# A minibinder against a Mycenaceae MAPEG protein

The starting design is a 67-residue minibinder with two helices, the first lying along the helices of its target, a membrane-associated eicosanoid/glutathione metabolism (MAPEG) protein from Mycenaceae.

Target sequence: MASSAFLYTPLSLYSIPAVWLTAFVPVMLKSAAINKLKGFNNVQPRGNTARVSGDSKIPPAIAQRIERMEGAHFNGNENFPIWVAAVLAGKFAGLDNYTMNVVSLSYVFGRTLYNYIYINQTTRFQSALRSLVFFGSLSLPMYLLFSAANKLAKQ

Starting binder: GFHLGSPPGLFFLFLFFLFFFQFEGLYAEFDKYIDQYVRTMKRKDDGDISDDEAEEALEEINRKVRR

Here is the predicted structure of the unmutated complex.
């Protein structure tokens, strides 16, 4: 009985900290890696990726993966506000619990899959898959925003 | 009441498994190659291997990480 019954309980707000955490994990991993490689410079913390990328002794694939961890973090931060707005607008407009929960779980999964593809990608084909996951995932907050706006416009 | 079988508990378990698999897929193998880099540079610095041997080892690490 652990399957779909919980989807009717109003749980979608928990996705807000979950999505935030999907953006935070990549920068945690980047920082841990940099600390092992060169020691993390906390006086100039935003310069650490360049320190790794500029070090000719570090294998380029290591530096490039760290750069992609940073990119995944920035992408997550850039897209976090629209998710917060979508969840709050959907709850404000009274969208049903099932829709809010399914879309929220799908979005957490989509953000997680985005990070996995981005950080691991090495080919143009894999980067195309990343873009497809990005736009597919973006459709979810847009769906909630549009549905919420439409519902309120009919009142 | 919160417990693991309740609706909030089931939602939390789903999130936990997603983050666990993210850590496994993003970090465990990469961390291994960082450790190999650190060990190689230490052996070079200690004089246990030559500069050329260290460079060859770093090229192998690069190929493995690129995969």
């Amino acid at each position: 009985m652990a399957s779909s019954a919980f989807l009717y309980t109003p749980l979608s707000l928990y996705s807000i900290p979950a999505v935030w955490l999907t953006a935070f994990v990549p920068v945690m991993l980047k920082s841990a890696a940099i600390n092992k490689l060169k020691g993390f410079n906390n006086v100039q913390p935003r310069g650490n990726t360049a320190r790794v990328s500029g070090d000719s002794k570090i294998p380029p694939a290591i530096a490039q993966r760290i750069e992609r961890m940073e990119g995944a973090h920035f992408n997550g931060n850039e897209n976090f506000p629209i998710w917060v707005a979508a969840v709050l607008a959907g709850k404000f407009a009274g969208l049903d619990n099932y829709t809010m929960n399914v879309v929220s779980l799908s979005y957490v999964f989509g953000r997680t899959l985005y990070n996995y593809i981005y950080i691991n990608q090495t080919t143009r084909f894999q980067s195309a898959l990343r873009s497809l996951v990005f736009f597919g995932s973006l459709s979810l907050p847009m769906y909630l925003l549009f549905s919420a706006a439409n519902k309120l416009a009919k009142q | 009441g919160f417990h693991l079988g309740s609706p909030p508990g089931l939602f939390f378990l789903f999130l936990f498994f997603l983050f666990f698999f993210q850590f496994e897929g993003l970090y465990a193998e990469f961390d291994k190659y960082i450790d190999q880099y650190v060990r190689t540079m230490k052996r070079k610095d200690d004089g246990d291997i030559s500069d050329d041997e260290a460079e060859e080892a770093l090229e192998e690490i690069n190929r493995k990480v690129r995969r």

The first helix makes mostly nonpolar contacts, although binder Asp31 and Asp35 form salt bridges with target Lys36. The second meets target Pro59, Ala61 and Ile62. All structures and binding effects here are computed, not measured.

## Candidate 1

Binding-wise, the variant with tyrosine in place of Phe23 is predicted to be about unchanged. The phenylalanine rests against target Leu29, which tyrosine only grazes, and the added hydroxyl finds no partner. The starting design stays.

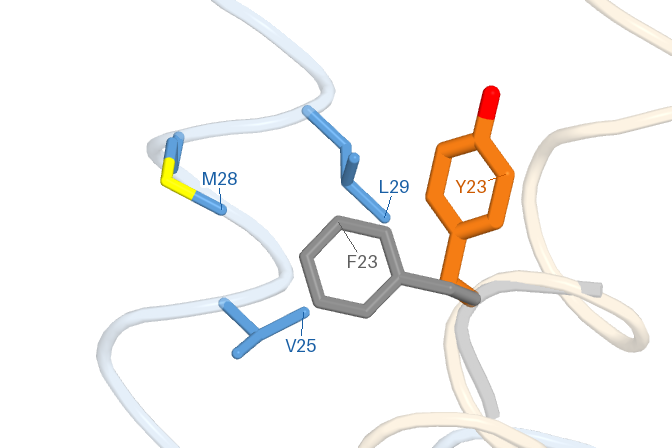
Tyrosine (new, orange) in place of Phe23 (old, gray), with target Val25, Met28 and Leu29 (blue). These views use one predicted model apiece and draw its polar contacts as dashes; the discussion ignores those that don't recur across predictions.

## Candidate 2

Carrying alanine in place of Leu10 and asparagine in place of Phe14, the binder is expected to bind like the best design so far. Their respective contacts with target Ala2 and Leu105 disappear, suggesting that these contribute little. Neither mutation is kept.

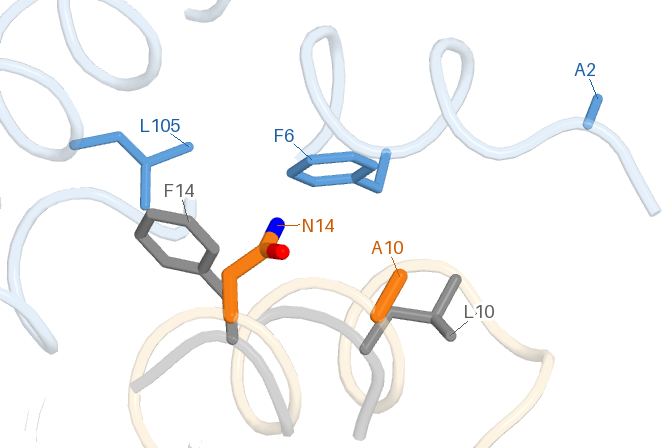
Alanine and asparagine replacing Leu10 and Phe14, with target Ala2, Phe6 and Leu105.

## Candidate 3

Glycine in place of Phe30 yields a far looser binder in the prediction, and is dropped. The ring lies against target Ile62, Arg65, Ile66 and Met69, whereas glycine only brushes Arg65. Glycine probably leaves this largely nonpolar patch uncovered and may also destabilize the binder's helix.

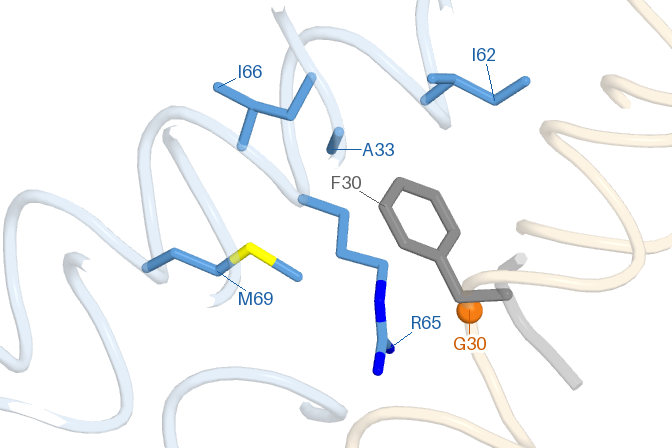
Glycine replacing Phe30, with target Ile62, Arg65, Ile66 and Met69.

## Candidate 4

In a word, the prediction for threonine in place of Leu26 with aspartate in place of Asn62 is better. Threonine gives up target Leu29 but retains Tyr116, Ile119 and a backbone hydrogen bond to Arg65. On the second helix, aspartate preserves the contact with target Pro59 and the hydrogen bond to Ala61's backbone.

Binder Leu18, Tyr27 and Arg66 each gain packing, so the binder may settle more snugly. Neither mutation can be credited alone, and both carry forward.

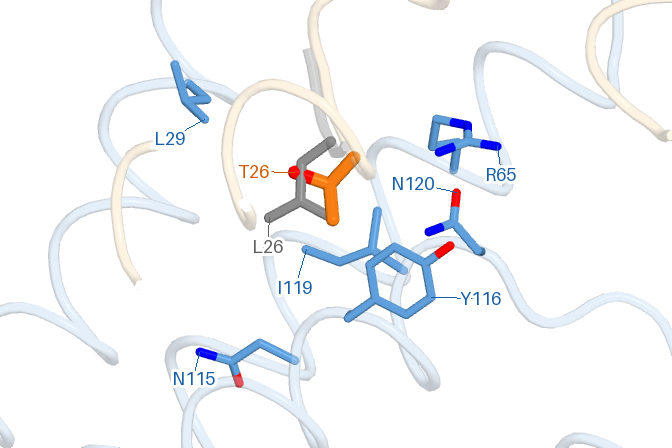
Threonine replacing Leu26, with target Leu29, Arg65, Tyr116 and Ile119.

## Candidate 5

With serine in place of Phe30, interaction with the target is predicted to be strongly disfavored. Serine hydrogen-bonds to target Arg65 but loses Ile62 and Ile66. That polar link apparently cannot replace a buried ring, and Phe30 stays.

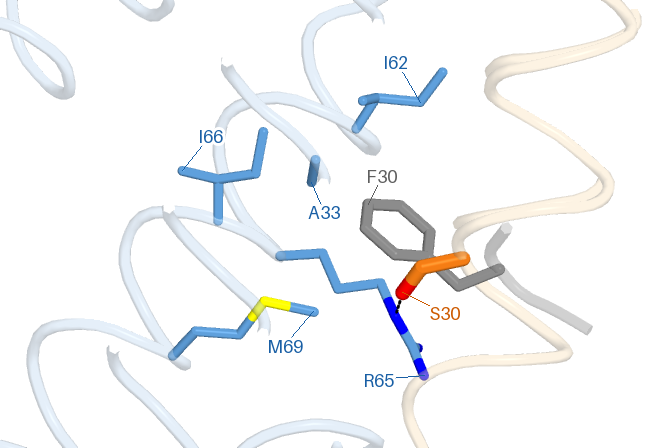
Serine replacing Phe30, with target Ile62, Arg65 and Ile66.

## Candidate 6

Consider lysine in place of Ile34. Relative to the best design so far, predicted affinity is sharply lowered. Isoleucine, which is retained, nestles against target Ala33, Lys36 and Leu37. A positive charge beside target Lys36 could be repelled, but the mutant cannot be placed reliably, so this is conjecture.

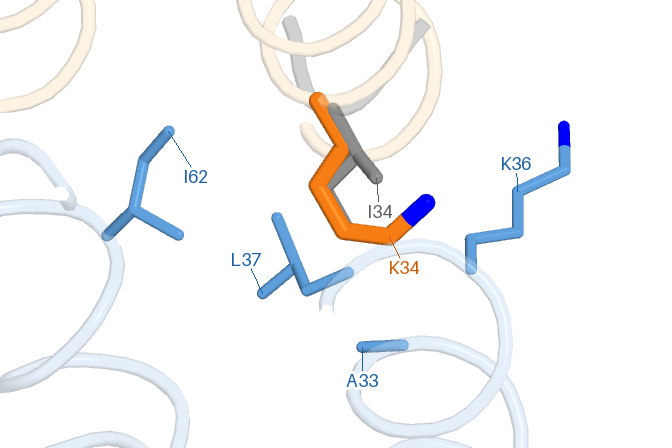
Lysine replacing Ile34, with target Ala33, Lys36 and Leu37.

## Candidate 7

Modelled binding is impaired with aspartate in place of Tyr37. Tyrosine spans target Leu37 and the loop residues Ile58 and Pro59, while aspartate reaches only Pro59. A short, charged side chain seems poorly suited to this nonpolar surface, and tyrosine stays.

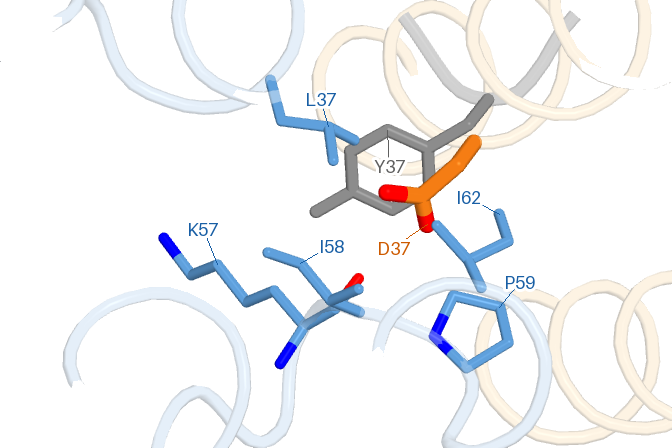
Aspartate replacing Tyr37, with target Leu37, Ile58 and Pro59.

## Candidate 8

Carrying histidine in place of Phe19 and valine in place of Tyr27, the binder is expected to bind worse. Histidine holds target Thr22 but loses Leu21 and Val25. Valine holds target Leu29 but loses Met69 and Ala33, including a hydrogen bond to the latter's backbone. Either loss could be responsible, and neither mutation is kept.

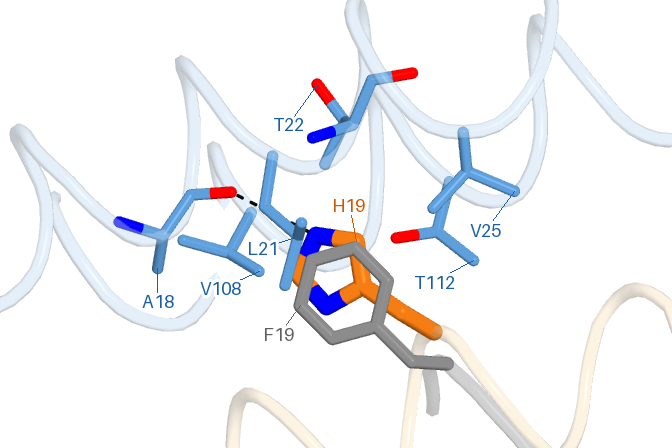
Histidine replacing Phe19, with target Leu21, Thr22 and Val25.

## Candidate 9

Methionine in place of both Gln22 and Phe30 yields a binder computed to be roughly equivalent to the best design so far. Position 22 adds target Asn115 and Tyr116 to its Thr112 contact, while position 30 trades target Ile62 and Ile66 for Met69. The mutations might both be neutral or might cancel. The pair is set aside.

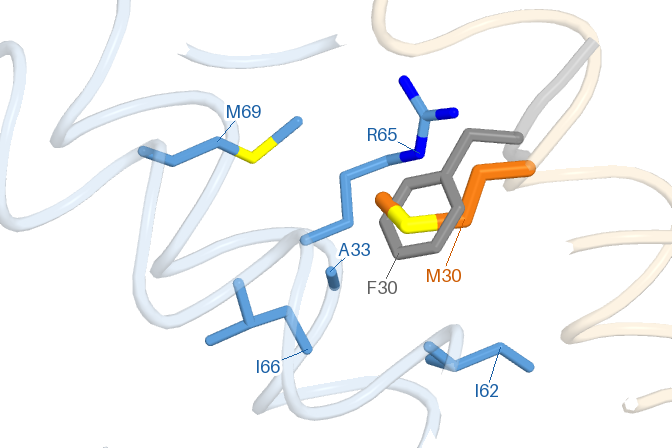
Methionine replacing Phe30, with target Ile62, Arg65, Ile66 and Met69.

## Candidate 10

The one-word prediction for tyrosine in place of Phe23, now alongside binder Thr26 and Asp62, is better. Both rings lean on target Leu29, so the contacts do not explain the gain. Since this mutation was neutral in candidate 1, its effect appears to depend on the surrounding sequence. Tyr23 carries forward.

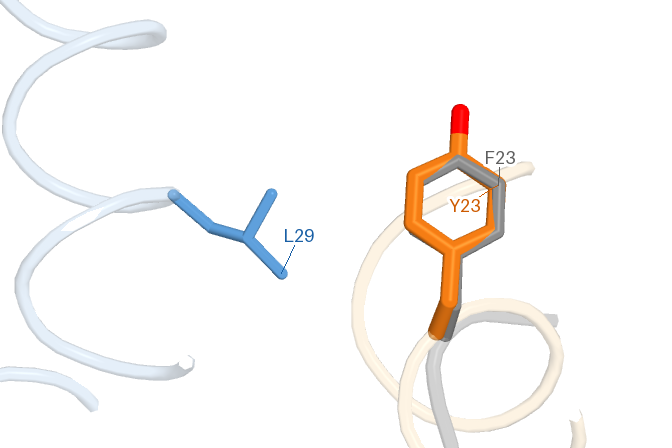
Tyrosine replacing Phe23, with target Leu29.

## Candidate 11

With only methionine in place of Gln22, interaction with the target is predicted to be favored. Glutamine merely skims the target in this design, while methionine settles against target Thr112 and Asn115. Its flexible, nonpolar chain is plausibly easier to bury than an amide. Binder Phe30 also gains target Met69, and Met22 is kept.

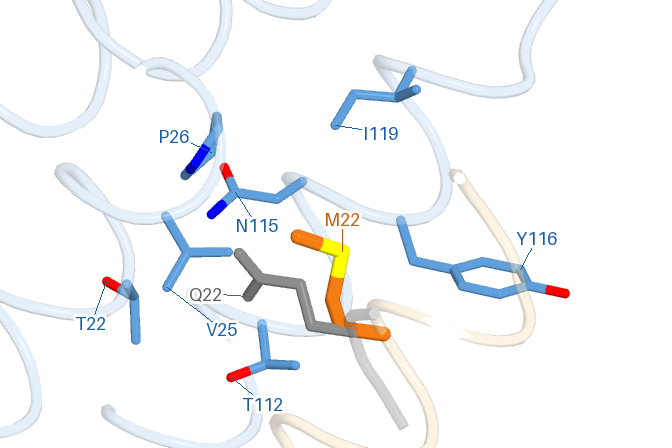
Methionine replacing Gln22, with target Val25, Thr112 and Asn115.

## Candidate 12

Consider methionine in place of Phe21. Computed affinity is neither appreciably raised nor lowered. The ring only grazes target Tyr116 and methionine makes no lasting contact, as might be expected at the interface's edge. Phe21 stays.

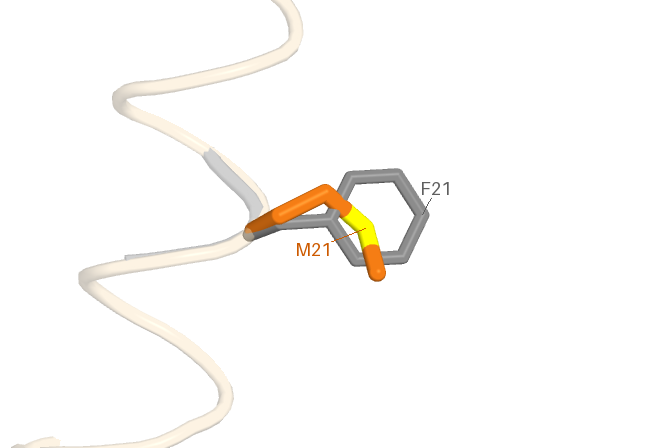
Methionine replacing Phe21, with no target residue near enough to draw.

## Candidate 13

Binding-wise, the variant with leucine in place of Phe30 is predicted to be impaired. Leucine retains target Ile62 and Arg65 but misses Ile66 and Met69. Being nonpolar seems insufficient without the ring's reach, and the mutation is dropped.

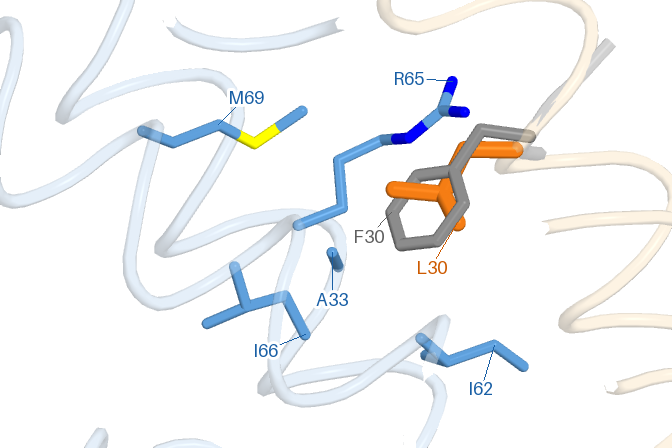
Leucine replacing Phe30, with target Ile62, Arg65, Ile66 and Met69.

## Candidate 14

Carrying serine in place of Met22, the binder is expected to bind far worse. Packing against target Thr112 and Asn115 gives way to glancing contact with Thr112 and Tyr116. Together with the glutamine comparison, this suggests that the site rewards both length and nonpolar character. Met22 stays.

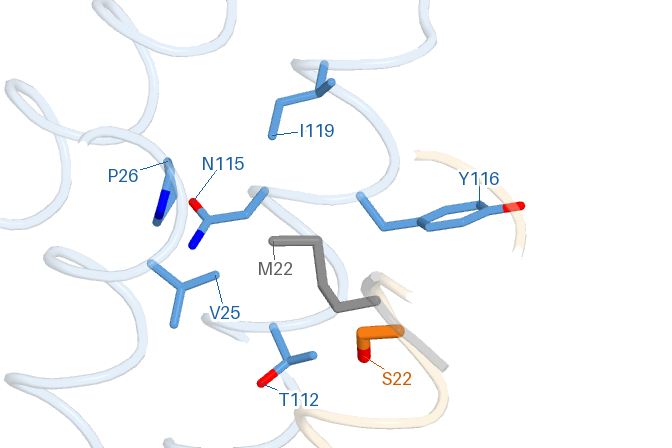
Serine replacing Met22, with target Thr112, Asn115 and Tyr116.

## Candidate 15

Isoleucine in place of Leu10 with histidine in place of Tyr23 yields a much looser modelled binder. Position 10 has no persistent contact before or after, while histidine loses target Leu29. Binder Gly25 also loses its backbone hydrogen bond to target Asn120. The smaller, more polar ring is a plausible cause, but its effect is not isolated. Both mutations are dropped.

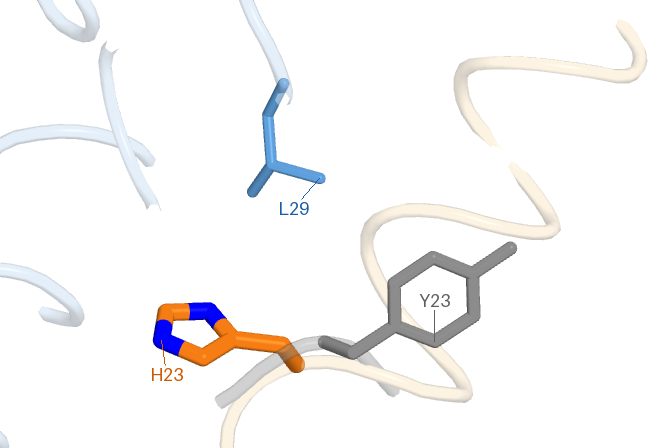
Histidine replacing Tyr23, with target Leu29.

## Candidate 16

In a word, methionine in place of Phe30 is predicted to be worse. It reaches target Ile62, Arg65 and Met69 but, like every replacement tried here, misses Ile66. In candidate 9, this cost may have masked the benefit of binder Met22. Phe30 stays.

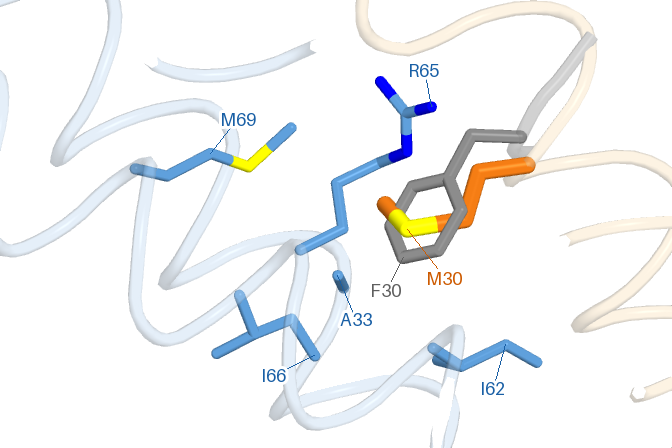
Methionine replacing Phe30, with target Ile62, Arg65, Ile66 and Met69.

## Candidate 17

With methionine in place of Pro8, the computed interaction is essentially unaffected. Methionine keeps target Tyr14 and adds Thr9, while binder Phe11 loses target Ser15 and Ala18, perhaps an even trade. Pro8 stays.

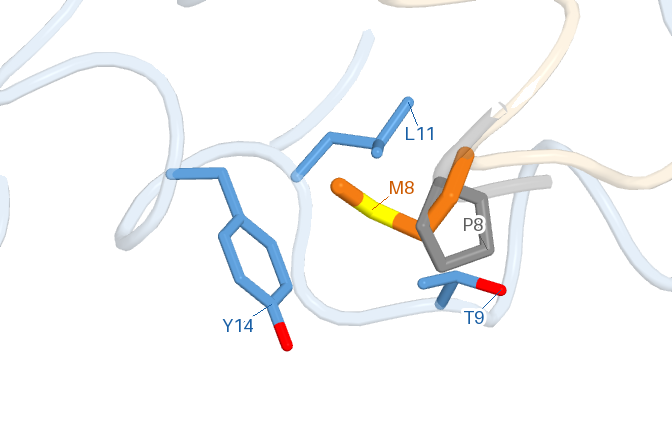
Methionine replacing Pro8, with target Thr9, Leu11 and Tyr14.

## The best design and what the target wants

Candidate 11 is the best overall. It carries Met22, Tyr23, Thr26 and Asp62, and is predicted to bind far better than the starting design.

Final binder: GFHLGSPPGLFFLFLFFLFFFMYEGTYAEFDKYIDQYVRTMKRKDDGDISDDEAEEALEEIDRKVRR

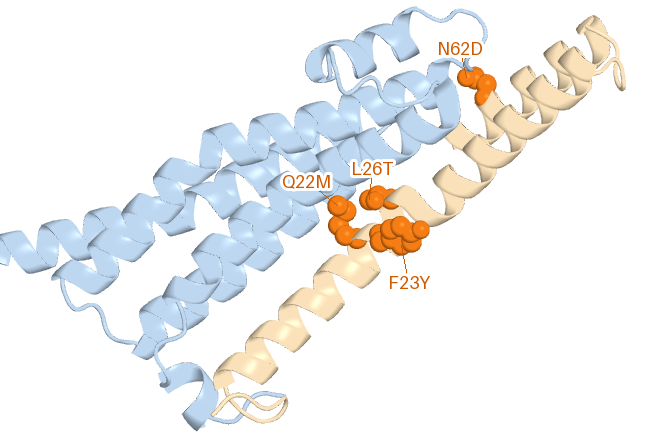
The final complex, with the target pale blue, the binder pale orange and the mutated side chains as orange spheres.

The predictions favor a helix that presents large, mostly nonpolar side chains. The clearest preferences are phenylalanine at binder position 30, covering target Ile62, Arg65, Ile66 and Met69, and methionine at 22, reaching target Thr112 and Asn115. They also favor isoleucine at 34, beside target Lys36 and Leu37, and tyrosine at 37, across the target's Ile58–Pro59 loop.

Binder Tyr23 is favored once Thr26 and Asp62 are present. Support for those two, and for keeping binder Phe19 and Tyr27, comes only from paired mutations. Binder positions 8, 14 and 21 tolerate the replacements tried, and position 10 tolerates alanine.

The predictions argue against giving up the ring at 30, placing a small polar residue at 22, or introducing lysine at 34 or aspartate at 37.